Substitutions in a minibinder for alkaline shock protein 23

Target, bacterial alkaline shock protein 23: MDNELRDDVEVGIVKISDEVVEVIAGLAAAEIKGVMGMSASLVGGISQMLSGKKNLSKGVKVNLGEDNASIDLYLVVQYGIKIPEVASSVQKNVKKAVESMTGLNVSSVNVYIQNVILPKEEAVIEGEE

Starting binder, 69 residues: DNILREQAIVTVKGYSIIATYIKDKRTKEIEIEFDLEISPDAEKFTLAEFREALNEALNRGLELGRKNQ

Modelled complex:
Amino acid sequence: MDNELRDDVEVGIVKISDEVVEVIAGLAAAEIKGVMGMSASLVGGISQMLSGKKNLSKGVKVNLGEDNASIDLYLVVQYGIKIPEVASSVQKNVKKAVESMTGLNVSSVNVYIQNVILPKEEAVIEGEE
Amino acid sequence: DNILREQAIVTVKGYSIIATYIKDKRTKEIEIEFDLEISPDAEKFTLAEFREALNEALNRGLELGRKNQ
Repeated sequence: MDNELRDDVEVGIVKISDEVVEVIAGLAAAEIKGVMGMSASLVGGISQMLSGKKNLSKGVKVNLGEDNASIDLYLVVQYGIKIPEVASSVQKNVKKAVESMTGLNVSSVNVYIQNVILPKEEAVIEGEE
Repeated sequence: DNILREQAIVTVKGYSIIATYIKDKRTKEIEIEFDLEISPDAEKFTLAEFREALNEALNRGLELGRKNQ
């Protein structure tokens, strides 16, 4: 007598494209306070229109092996943060998110600081009325 | 050959997660592949929103597998 009363079909393999992993990694990195975004391209006007899909994953490079993934992140961070602490938090959050959502083993998360954005002390709003 | 291939698409905020259910009728092996398309008009989305959409795409792919048994 077979007890296959579960709702789920047993799936042997789940394959995930590099692009899905890139988006997960980028979103997880952006959750960390002090990370302003990811971008290797700051050339105005060139990359945003025709490569919107690539712009969301720009600054993330994923190398998928058979059972593992290596992730390179090119971050833009806020000036004045403690870079080693932020980088460690990014590494942990990205590894956790990718492994939990995809099941891949993340062998490394490498963090490169591309740019630092100076903080705006405050927005000056005068003469509204 | 003997490969069954079906797709389920979950679209939120201008991005589409495409789950492709693949069954080899000879070996009975099942795999699900995920891919992504993002519209030029895509809105900002969060990791949590993406996780929910990915889970929904997985569930729909599994439903396709049950229907094509």

The site has two parts. Target residues V11 to S17 form an extended segment that pairs, backbone to backbone, with the binder's third strand. Beside it, target helices present a largely hydrophobic face, including V20, V23, I24, L27 and M101, to the binder's helix. All structures and binding effects described here are computed predictions, not laboratory measurements. Each design is built on and compared with the template, the best sequence up to that point.

1. What does R66F do near the end of the binder's helix? Result: The modelled interaction gets weaker. Binder R66 rests against target V9, whereas the variant cannot be placed reliably on the target. Acidic residues flank V9, so arginine may suit this stretch better than an uncharged ring.

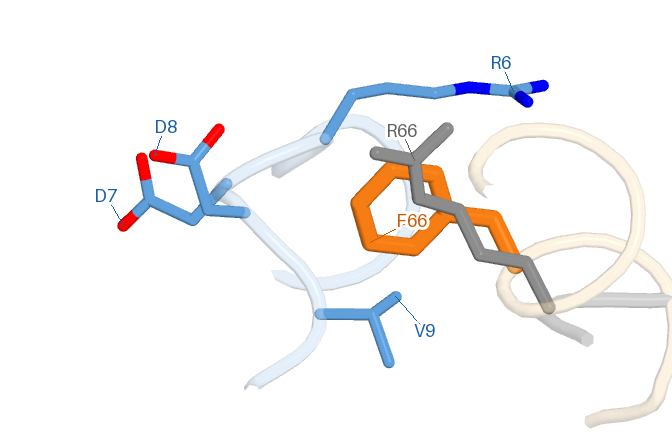
R66F beside target R6, D7, D8 and V9, with the old side chain gray, the new one orange and target residues blue. Here and below, any dashes link polar atoms that lie close in one sampled model; the description keeps to bonds found in a majority of the models.

2. How does L62F, one helical turn earlier, fare? Result: It is predicted to diminish binding. Binder L62 touches target V11, but phenylalanine meets target D8 instead, and binder I30 also loses V11. Exchanging a hydrophobic partner for a charged one is probably a poor trade.

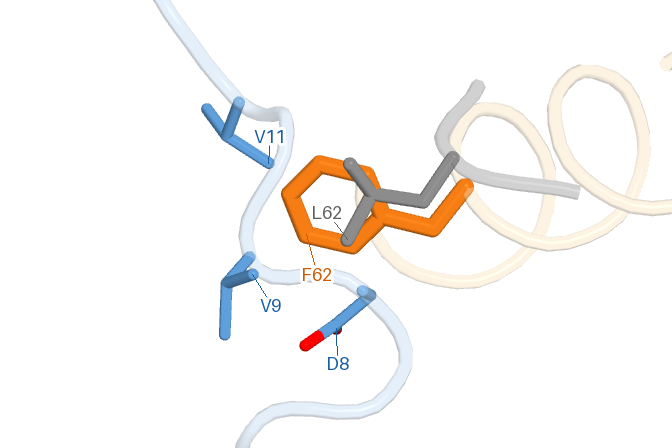
L62F with target D8, V9 and V11.

3. What follows from E33K+D35V in the pairing strand? Result: The predicted effect is negative. In the template, binder E33 lies against target K15, and binder D35 hydrogen-bonds to target S17 near the like-charged E19. No dependable arrangement emerges for the variant. Lysine may repel K15, and valine cannot make a side-chain hydrogen bond, but their effects are not separated.

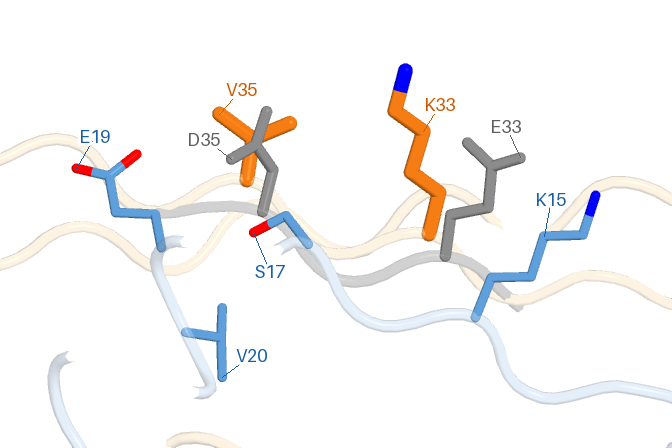
E33K+D35V laid onto the template's pose, with target K15, S17, E19 and V20.

4. What about F34I, in the same strand? Result: The modelled interaction gets stronger, and this design becomes the template. Isoleucine keeps the backbone bonds to target K15 and S17 and the packing against I16. It gives up target V14, while binder E33 eases away from K15. These losses do not explain the gain, though a beta-branched residue may favor the strand conformation.

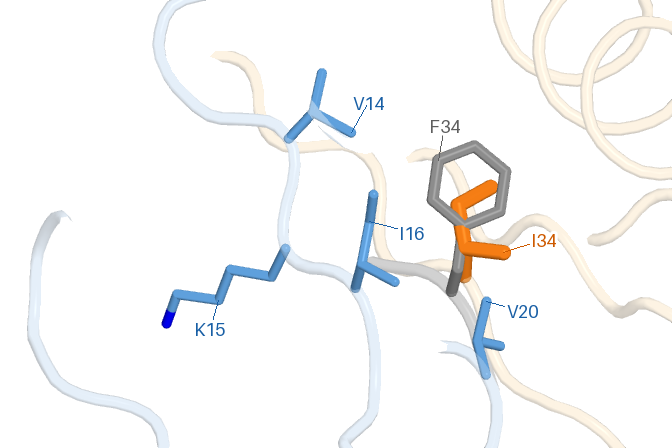
F34I with target V14, K15, I16 and V20.

5. How does the interface respond to I30L+F50W? Result: The pair is expected to reduce affinity sharply. Binder I30 pairs with target G12 and I13, while F50, on the binder's helix, sits among target V20, V23, I24 and L27. The variant has no trustworthy placement. Tryptophan may overfill that patch, although I30L could contribute.

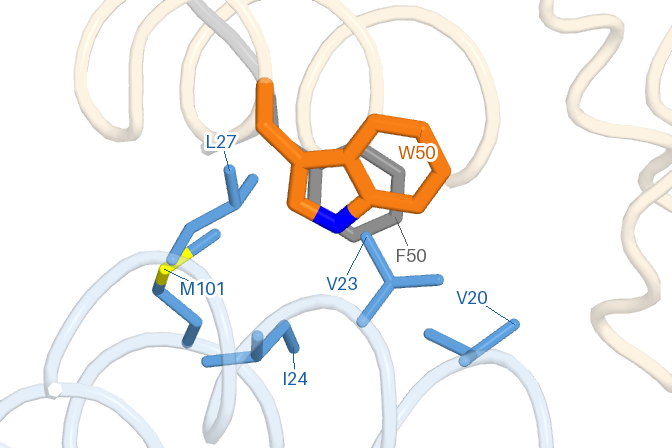
F50W with target V20, V23, I24, L27 and M101.

6. What happens with E33Q+L54W, in strand and helix? Result: Predicted binding diminishes. Binder position 33 only grazes target K15 either way. W54 keeps leucine's partners, target V20 and M101, adds I16 and T102, and hydrogen-bonds to the M101 backbone. However, binder L47 loses target I24 and M101, and binder I30 loses its bond to target G12. The large ring may gain its contacts at the expense of others.

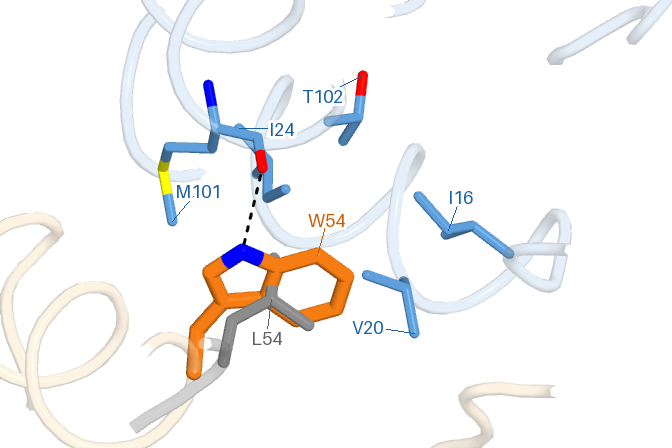
L54W with target I16, V20, I24, M101 and T102.

7. What does I32W do to the pairing strand? Result: The modelled interaction weakens. Backbone bonds to target I13 and K15 persist, but the side chain moves from target V11 to V14. Binder I30 loses V11 and touches target G12 without its former backbone bond, while binder E31 loses target I13. The added bulk seems to disturb the neighboring pairing.

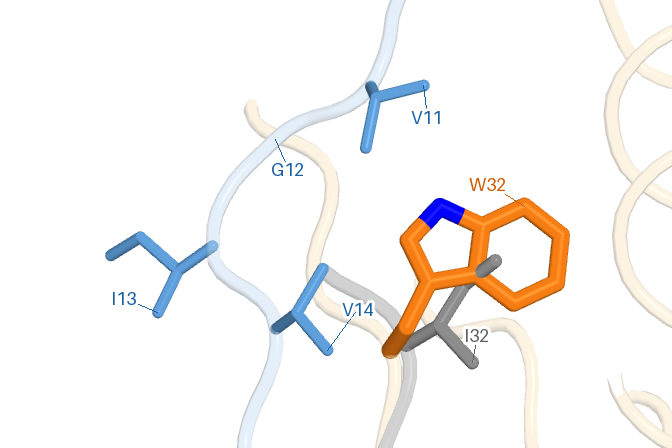
I32W with target V11, G12, I13 and V14.

8. How does I34D+F45Y compare? Result: The predicted effect is strongly negative. Binder I34 contacts target I16, and F45, in a binder loop, covers target V23 and L27. The variant finds no convincing fit. Burying a charge beside I16 is a plausible cost, but the tyrosine's share is unknown.

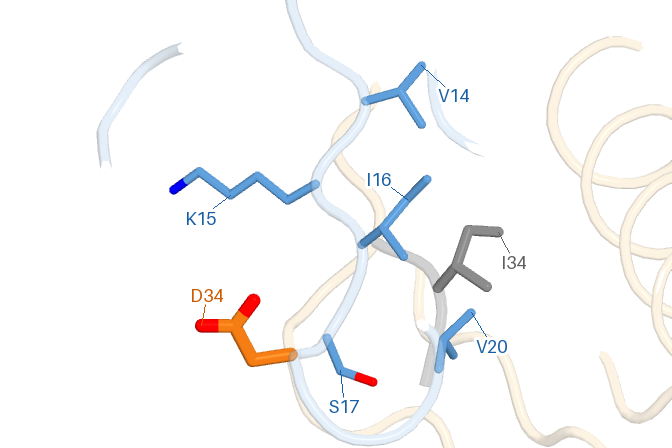
I34D laid onto the template's pose, with target V14, K15, I16, S17 and V20.

9. What comes of N59V+E63V in the binder's helix? Result: Expected affinity falls. Binder N59 touches target L5 and valine does not, while position 63 has no lasting partner in either form. Binder I30 also loses target V11. Valine's low helix propensity may add to the cost.

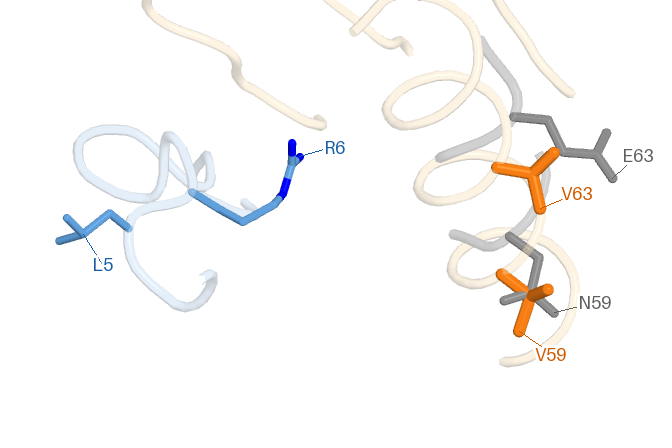
N59V+E63V with target L5 and R6.

10. What is the effect of I34R+I38H, both in the third strand? Result: This design is predicted to diminish binding. R34 reaches target E19 but abandons I16 and the backbone bonds to K15 and S17, and H38 loses a faint contact with target K54. The binder shifts, with its K28 now pairing to target I13. A long, charged residue at 34 may be incompatible with the original strand alignment.

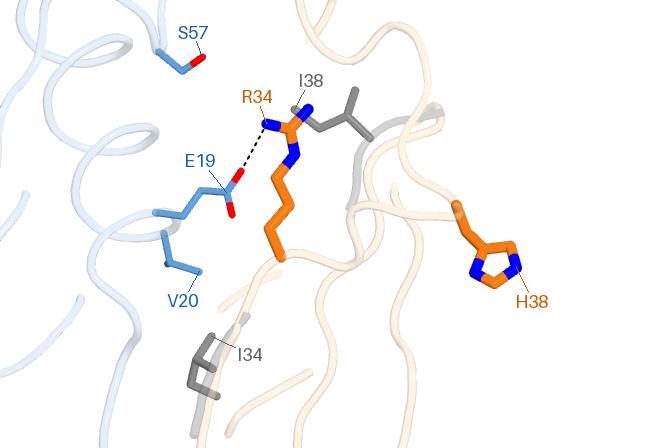
I34R+I38H with the old binder laid onto the new pose, beside target E19, V20 and S57.

11. Where does T46F+R51T lead? Result: The modelled interaction gets much weaker. Binder T46, in the loop, only brushes target L27, while helix residue R51 hydrogen-bonds to target S100 and lies along M101. The variant's placement is uncertain. Threonine is probably too short to replace arginine here, though T46F may also matter.

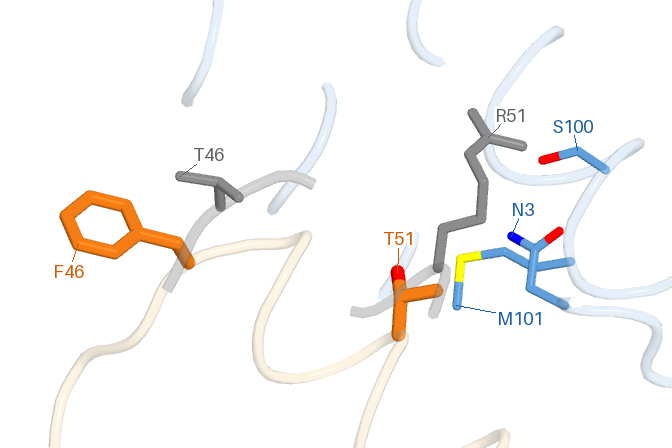
T46F+R51T with target N3, S100 and M101.

12. What does Y21W+D35L change in the binder's sheet? Result: The predicted effect is about neutral, and the template stays. Neither residue at binder position 21 holds a target contact, and position 35 skims target S17 and V20 before and after. Binder I30 loses its bond to target G12 and binder E31 loses target I13, so those losses need not be costly.

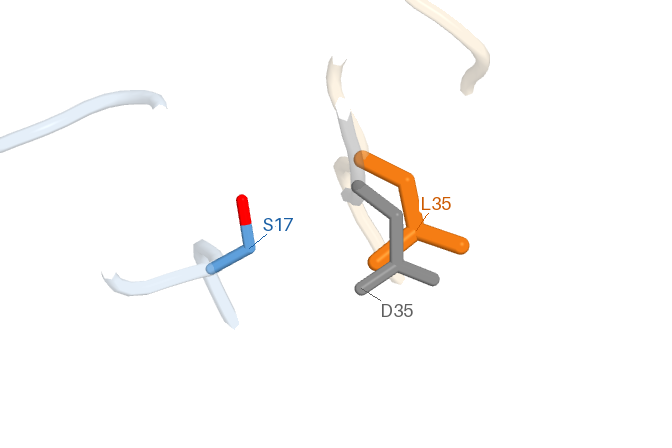
D35L with target S17.

13. How does E31D+N59M perform? Result: It is expected to reduce affinity. Binder E31 forms a salt bridge with target K15, whereas the shorter aspartate stays by target I13 and bonds to its backbone. M59 loses target L5, and binder I30 trades packing against target V11 for a backbone bond to E10. The missing salt bridge is a likely cause, though it is not tested alone.

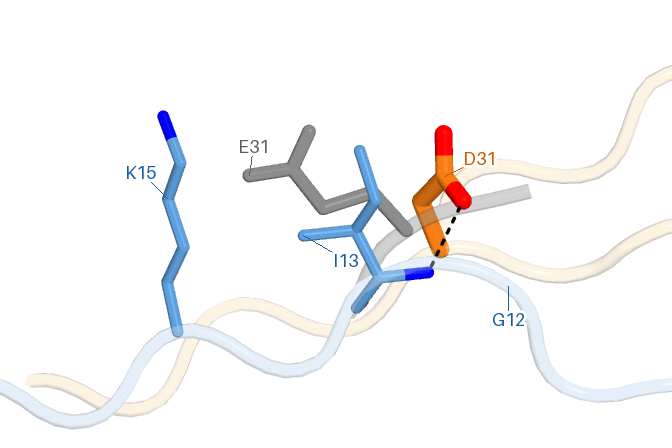
E31D with target G12, I13 and K15.

14. What about L47Y, early in the binder's helix? Result: Predicted binding drops steeply. Binder L47 nestles among target I24, L27, A28, E31 and M101, and with tyrosine no reliable complex emerges. The site probably lacks room for a larger ring with a polar tip.

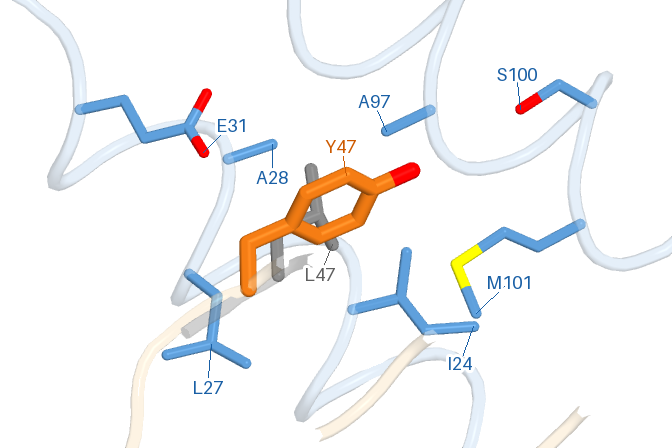
L47Y with target I24, L27, A28, E31, A97, S100 and M101.

15. What does I32M+R51Y bring? Result: The predicted effect is negative. M32 keeps the strand pairing but turns from target V11 to V14, as tryptophan does. Y51 retains target M101 without the hydrogen bond to S100, and binder L54 loses M101. Either substitution could be responsible.

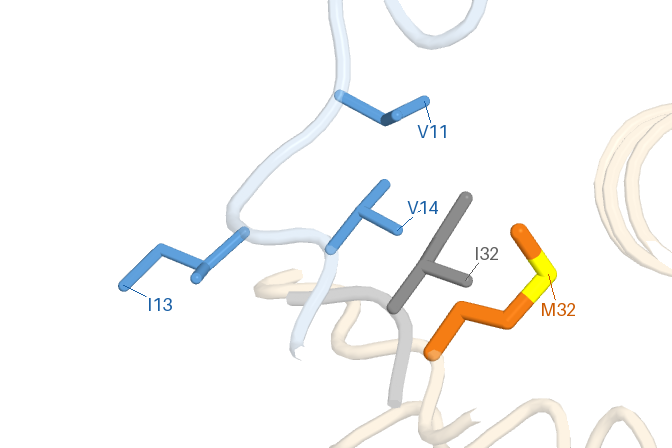
I32M with target V11, I13 and V14.

16. How does I32L+F45P fare, in strand and loop? Result: It is predicted to boost binding greatly and becomes the template. L32 keeps the backbone bonds to target I13 and K15 but not the packing against V11. P45 leaves target V23 and scarcely reaches L27, while binder Y15 and K44 take up those respective partners. Binder L47 loses target I24. The contacts alone do not explain so large a gain. Proline may stiffen the loop favorably, but neither substitution is isolated.

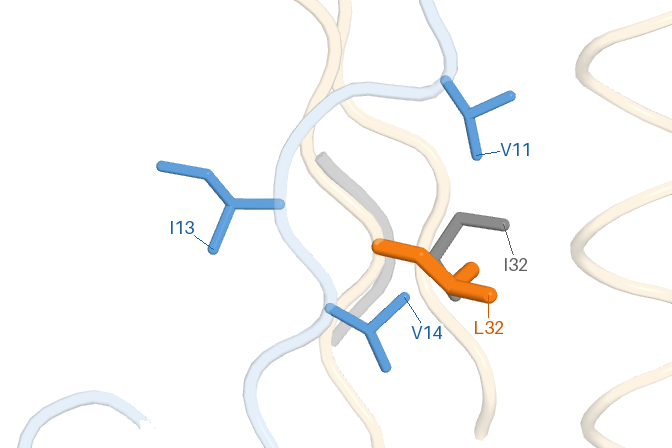
I32L with target V11, I13 and V14.

17. What happens with I30D+L54Y, in strand and helix? Result: The pair is expected to enhance affinity and is carried forward. In place of a backbone bond to target I13, D30 hydrogen-bonds with G12 and touches V11, which binder Y21 now meets too. Y54 keeps target V20 and M101 and adds a hydrogen bond to the M101 backbone, while binder L47 loses M101 and binder F50 loses V20. The new polar contacts may help, yet W54 also bonds to M101 in design 6, so that bond is no guarantee. Credit belongs to the pair.

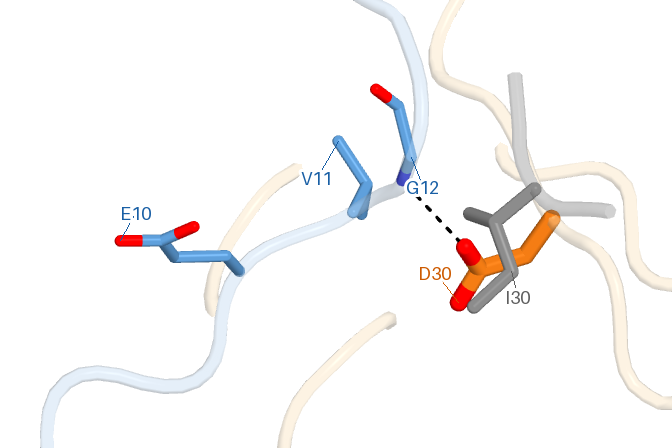
I30D with target E10, V11 and G12.

The best design overall carries I30D+I32L+I34's substitution F34I together with F45P+L54Y. Its modelled interaction is much stronger than the starting binder's, and its interface is predicted with confidence.

Final binder: DNILREQAIVTVKGYSIIATYIKDKRTKEDELEIDLEISPDAEKPTLAEFREAYNEALNRGLELGRKNQ

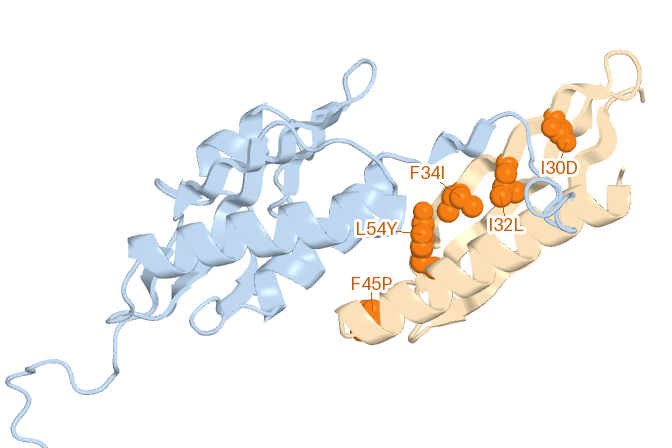
The whole final complex, with the target pale blue, the binder pale orange and side chains that differ from the start as orange spheres.

What does this target want from a binder? The predictions favor a strand whose backbone pairs with target G12, I13, K15 and S17 through binder positions 30, 32 and 34. Medium aliphatic side chains suit 32 and 34, glutamate at 31 reaches target K15, and aspartate fits at 30, at least alongside Y54.

Against the target's helices, the predictions favor a hydrophobic surface built from binder L36, L47 and F50. Around it, binder R51 and Y54 combine packing with hydrogen bonds to target S100 and M101, while binder Y15 and K44 cover target V23 and L27. Proline at 45 is favored together with L32.

The clearest things to avoid, in these models, are tyrosine at binder position 47, tryptophan at 32, and phenylalanine at 62 or 66. Paired substitutions also argue, less directly, against a charge at 34, tryptophan at 50 or 54, shortening binder E31 and replacing binder R51.